Nanobody mutations against the sulfurtransferase TusA

The target is the bacterial sulfurtransferase TusA.

Target sequence: MSGEQKQVNRELDVRGAKCPMPIVRARQEVQRMAVGEVLRVVATDPGSVNDFKGWVQTAKNVELVKQEETIDANGQRLYIHYLRRIA

Starting nanobody, numbered sequentially along the chain: EVQVVESGGGLVQPGGSLRLSCAASGFSSDVVLNDIAWYRQAPGNQHERVAIIFNSGSAHYPDSVKGRFTISRDNAKNTGYLQMNSLKSEDTAVYYCARSVFGESSPDWYQYWGQGTQVTVSS

All structures and binding outcomes here are predictions, not measurements, with each outcome resting on a modeled interface score.

1. S58F in CDR2 and P107W in CDR3 give a mutant far inferior by the score to the starting design, the initial reference. In that design, S58 grazes TusA I86 and the P107 backbone hydrogen-bonds to TusA N9. With two bulky aromatics added, the nanobody cannot be placed confidently, so the cause is unclear.

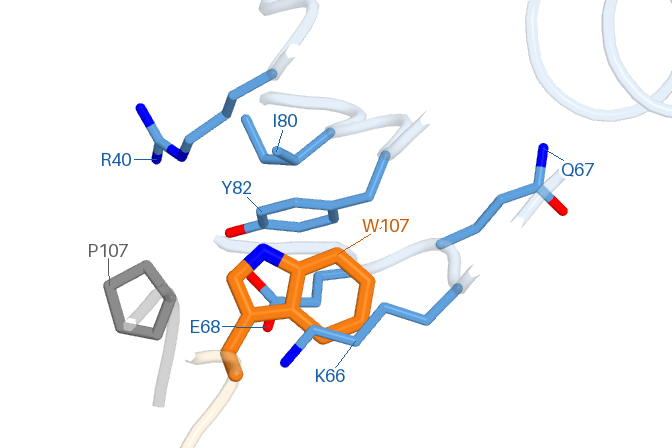
P107W overlaid on the reference pose near TusA K66, E68 and Y82, with the old side chain gray, the new one orange and target residues blue. Each close-up shows one of several predicted models, with close polar atoms joined by dashes; the text counts only contacts that most of the models share.

2. P107G and W109Y, both in CDR3, are far inferior by the score. W109 lies against TusA Q7, V38 and R84 and hydrogen-bonds to N9. No reliable pose emerges for the mutant; a smaller ring may cover that surface poorly, while glycine may loosen the loop.

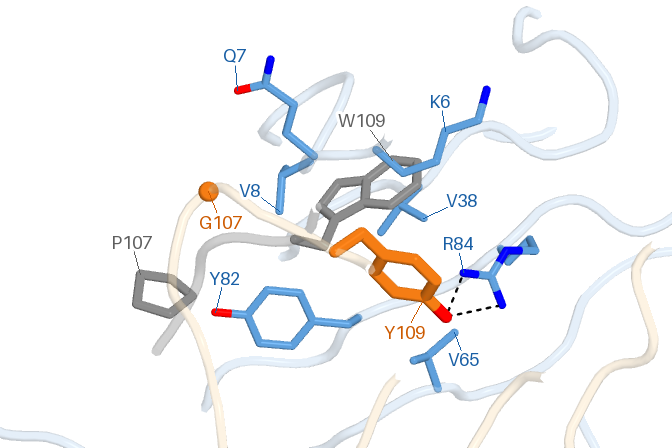
W109Y and P107G with TusA Q7, V38 and R84.

3. D35S in CDR1 with S100E in CDR3 is superior by the score and becomes the reference. The salt bridge to TusA R84 passes from D35 to E100, where serine made only marginal contact. Binder S35 and N34 also hydrogen-bond to R84. This fuller network around the arginine plausibly outweighs the losses, which include F102 packing against TusA K66 and Y82.

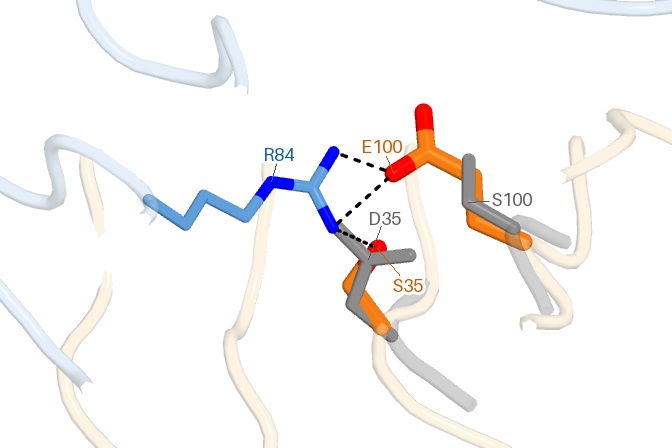
D35S and S100E beside TusA R84.

4. The CDR3 pair S106D and W109S proves far inferior by the score. S109 keeps the backbone pairing with TusA Q7 but loses the tryptophan's packing against Q7, V38 and R84, suggesting that pairing alone is insufficient. D106 also loses a backbone hydrogen bond to TusA K66, so the cost may be shared.

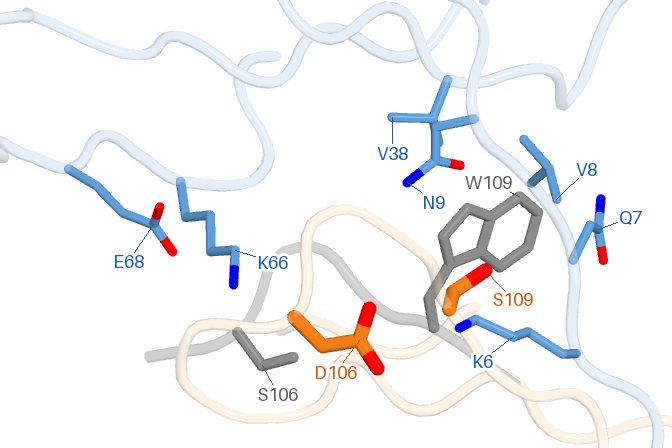
W109S and S106D with TusA Q7, V38 and K66.

5. With S35V in CDR1 and E100W in CDR3, the mutant is far inferior by the score. Its pose is uncertain, but valine cannot replace the serine's hydrogen bond to TusA R84, and tryptophan cannot supply the glutamate's salt bridge.

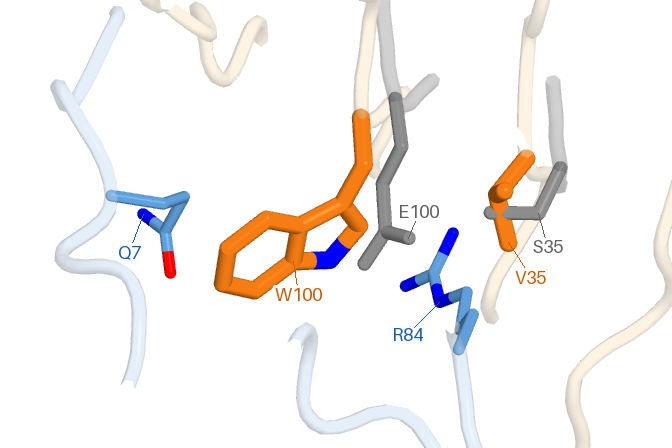
E100W and S35V overlaid on the reference pose near TusA Q7 and R84.

6. N55F in CDR2 and W109M in CDR3 are far inferior by the score. N55 only brushes TusA E63, whereas W109 spans TusA Q7, V38 and R84. Flexible methionine may be a poor substitute for the broad ring, though there is no dependable model to confirm this.

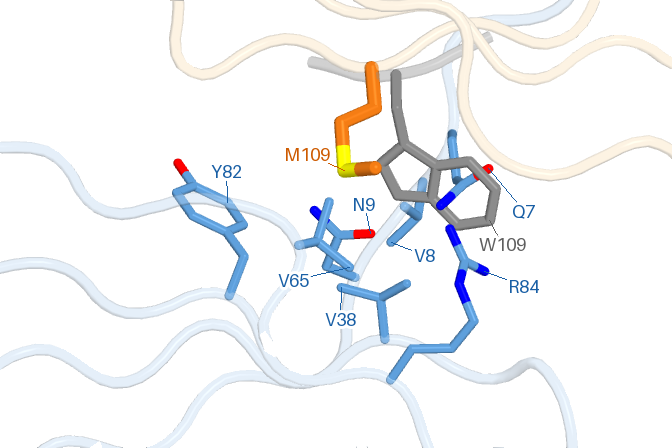
W109M among TusA Q7, N9, V38 and R84.

7. Combining I52V in CDR2 with D108K in CDR3 makes the nanobody far inferior by the score. Reversing the charge removes the salt bridge to TusA K6, and V52 loses a faint contact with TusA R84. Binder N34 and S35 also stop hydrogen-bonding to R84, so the damage may extend beyond the mutated sites.

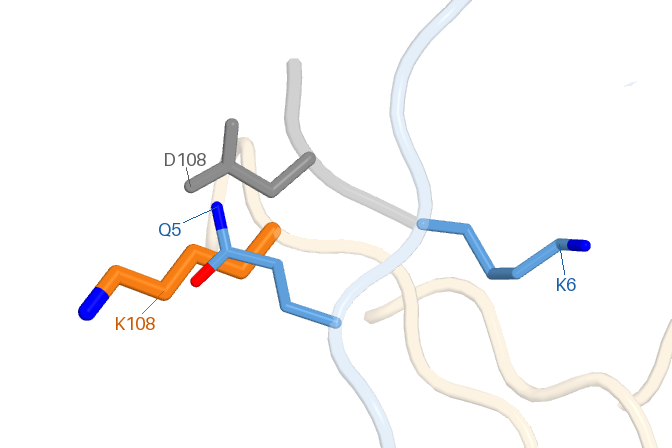
D108K beside TusA Q5 and K6.

8. S35D in CDR1, paired with H60V in CDR2, is far inferior by the score. H60 rests against TusA V35 in the reference, and the mutant has no trustworthy pose. Aspartate 35 bridges to TusA R84 in the starting design, but with E100 now present, the two acids may repel each other.

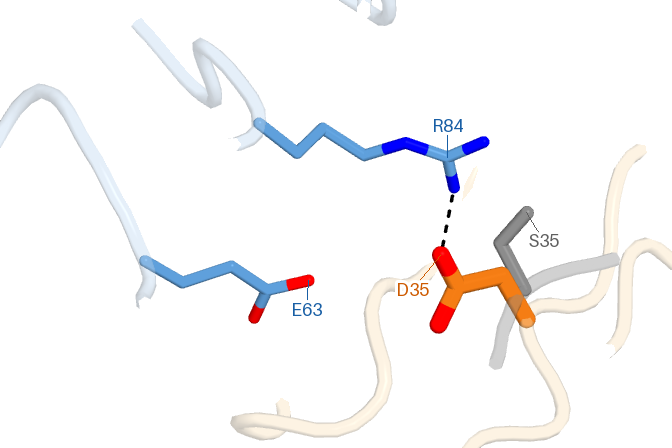
S35D with TusA E63 and R84.

9. L33Y in CDR1 and Q111E in CDR3 are far superior by the score, giving a new reference. L33 has no stable contact in the outgoing reference, whereas Y33 lies against TusA E63, V65 and R84 and hydrogen-bonds to E63. A ring with a polar tip seems well suited to this mixed surface. E111 forms a salt bridge with TusA K6, and its backbone pairing shifts from Q5 to E4, despite the like charge there. Binder E1 and V2 also engage TusA M1. The two mutations' contributions cannot be separated here.

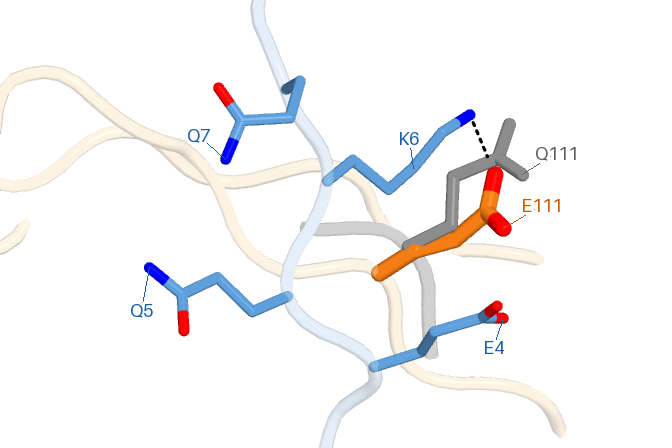
Q111E alongside TusA E4, Q5, K6 and Q7.

10. S56D in CDR2 plus F102L in CDR3 is far inferior by the score. A hydrogen bond from S56 to TusA E63 gives way to two neighboring negative charges. L102 meanwhile contacts TusA K66 instead of the hydrophobic V38 and V65 that phenylalanine covers. Either change could be costly.

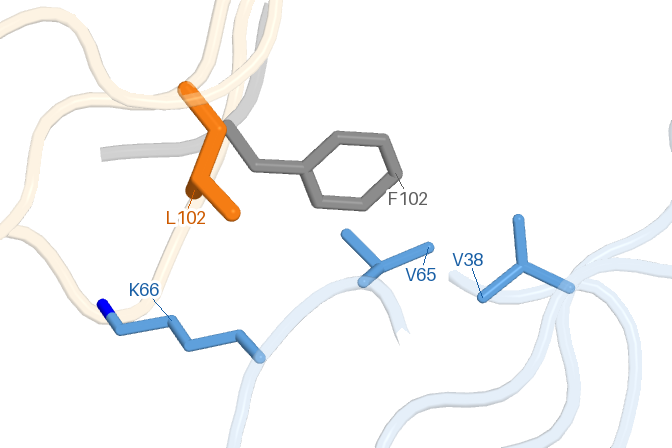
F102L with TusA V38, V65 and K66.

11. The CDR3 triple mutant W109Q, E111K and Y112Q is far inferior by the score. Q109 lacks the tryptophan's packing against TusA K6, V8 and V38, and K111 loses the bridge to K6. Backbone pairing slips back to TusA Q7 and Q5, while position 112 moves from TusA S2 and G3 to E4. A restored salt bridge between binder D108 and TusA K6 apparently cannot compensate.

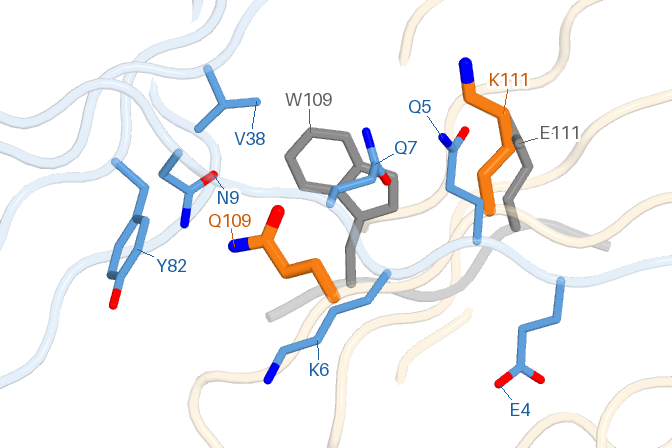
W109Q and E111K with TusA Q5, K6, Q7 and V38.

12. I52R in CDR2 and D108S in CDR3 yield a mutant far inferior by the score. S108 preserves the aspartate's contacts with TusA Q5. R52 hydrogen-bonds to the backbone of TusA V35, but binder R49 loses its own bond there, and contacts with TusA M1 thin out. The long arginine may be disruptive, although the contacts do not clearly explain so large a drop.

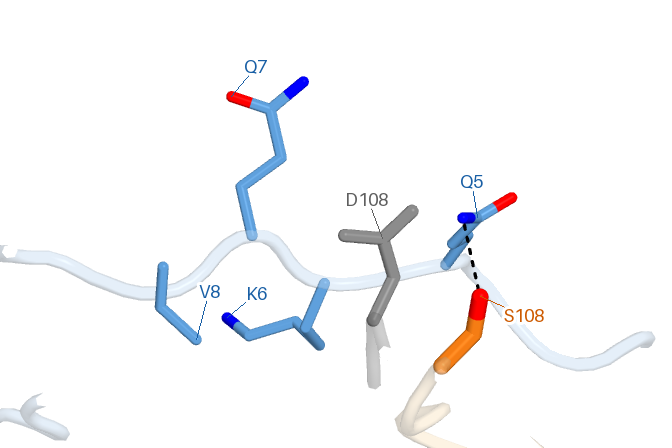
D108S near TusA Q5, K6 and Q7.

13. S35G in CDR1 together with E100K in CDR3 is far inferior by the score. In the reference, E100 bridges to both TusA K6 and R84, and S35 hydrogen-bonds to R84. The mutant's placement is unresolved, but lysine would probably repel both basic residues, and glycine offers no hydroxyl.

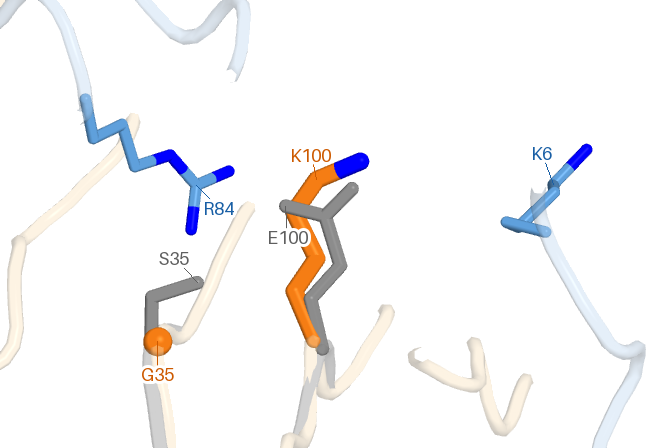
E100K and S35G with TusA K6 and R84.

14. S35Y, S56R and D108K, one in each CDR, are far inferior by the score. Y35 hydrogen-bonds to TusA K6 instead of R84, R56 reaches the backbone of TusA V56, A59 and V62, and K108 still touches TusA Q5. However, binder positions 33 and 56 both lose their hydrogen bonds to TusA E63. The new contacts seem to be worth less than those displaced.

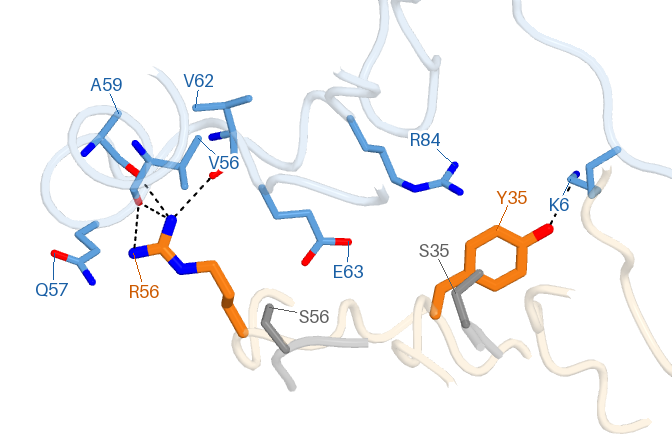
S56R and S35Y with TusA K6, V56, A59, V62, E63 and R84.

15. Y33W and S35W in CDR1, with F54H in CDR2, leave the nanobody far inferior by the score. F54 normally covers TusA V35, G36, R84 and I86. Histidine is smaller and more polar, and two tryptophans could crowd R84, but without a credible pose these remain guesses.

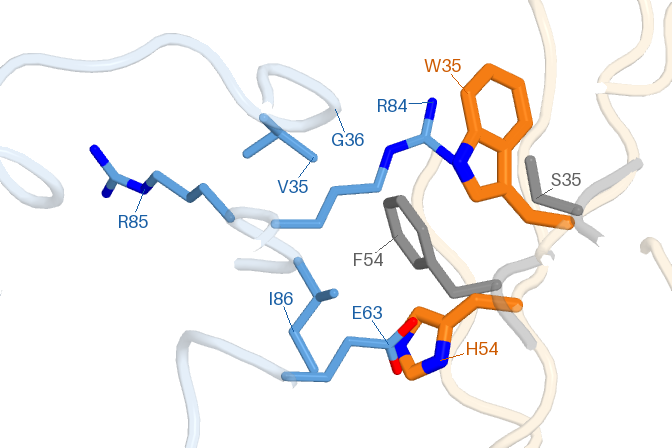
F54H and S35W overlaid on the reference pose near TusA V35, G36, R84 and I86.

16. Y33D in CDR1, with F102M and Y110L in CDR3, is inferior by the score. D33 gains a salt bridge to TusA R84 but faces E63 with a like charge instead of a hydrogen bond. M102 keeps TusA V65 and loses V38, while L110 contacts TusA G3 and Q5. The new bridge and remaining packing may limit the damage.

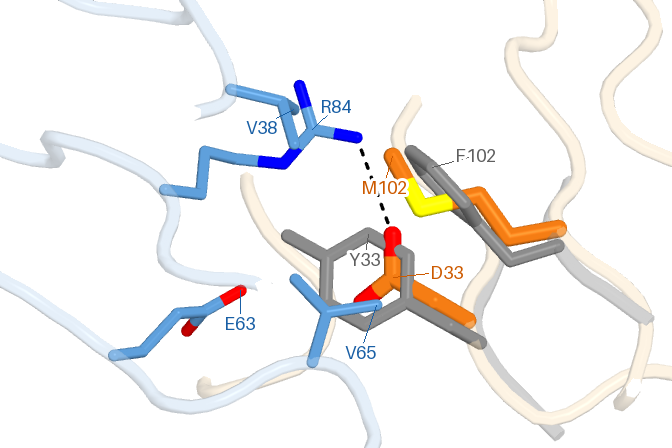
Y33D and F102M with TusA V38, E63, V65 and R84.

17. A59T in CDR2, with E104S and E111Q in CDR3, is superior by the score and takes over as the reference. Q111 gives up the salt bridge to TusA K6 but keeps its packing and backbone pairing, with no like charge beside TusA E4. T59 just reaches TusA I86, and position 104 stays at the edge of TusA K66 and E68. Reduced repulsion may help, as may new packing of W109 against TusA R84. The reversion also suggests that Y33 drives much of the gain in mutant 9.

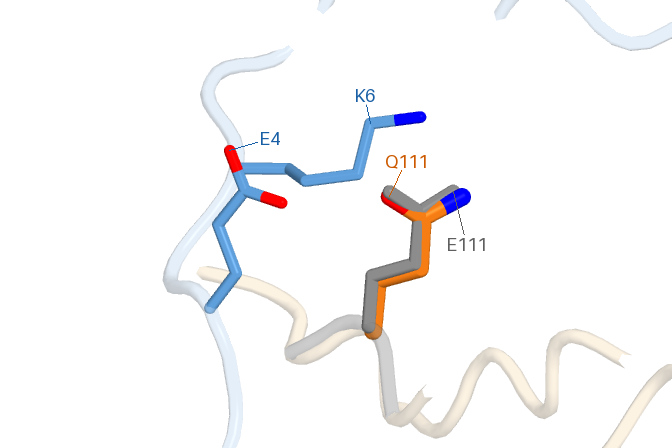
E111Q beside TusA E4 and K6.

18. S56G in CDR2 and D108G in CDR3 are about level by the score, and the reference stands. G56 still hydrogen-bonds to TusA E63, through its backbone, while G108 loses contact with TusA Q5. Neither original side chain appears essential in this pose.

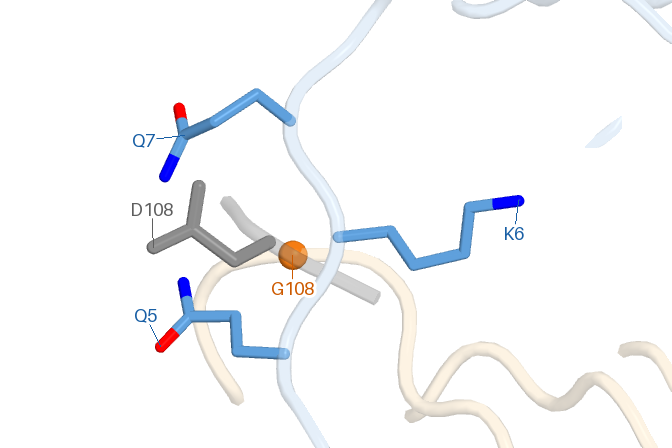
D108G near TusA Q5, K6 and Q7.

The best design overall is mutant 17, which carries L33Y, D35S, A59T, S100E and E104S. It is far superior to the start by the score, and its interface is modeled with confidence.

Final sequence: EVQVVESGGGLVQPGGSLRLSCAASGFSSDVVYNSIAWYRQAPGNQHERVAIIFNSGSTHYPDSVKGRFTISRDNAKNTGYLQMNSLKSEDTAVYYCAREVFGSSSPDWYQYWGQGTQVTVSS

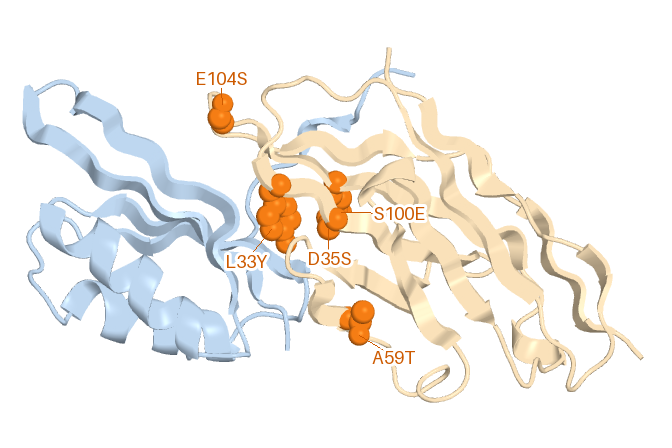
The final complex, with TusA pale blue, the nanobody pale orange and side chains that differ from the start as orange spheres.

The predictions favor a binder that surrounds TusA R84 with an acid at position 100, a small hydrogen-bonding residue at 35 and a tyrosine at 33 that also reaches TusA E63. They favor aromatic packing from F54 over TusA V35 and I86, from F102 over V38 and V65, and from W109 over K6, Q7, V38 and R84. The backbone at binder positions 109 and 111 pairs with the target's N-terminal strand, and neutral glutamine suffices at 111. Positions 56 and 108 tolerate glycine together.

The predictions disfavor replacing W109, adding bulk at 35, placing lysine at 100, 108 or 111 near TusA K6, and placing acids at 33 or 56 beside TusA E63. Because every mutant combines mutations, these preferences for individual positions remain inferences.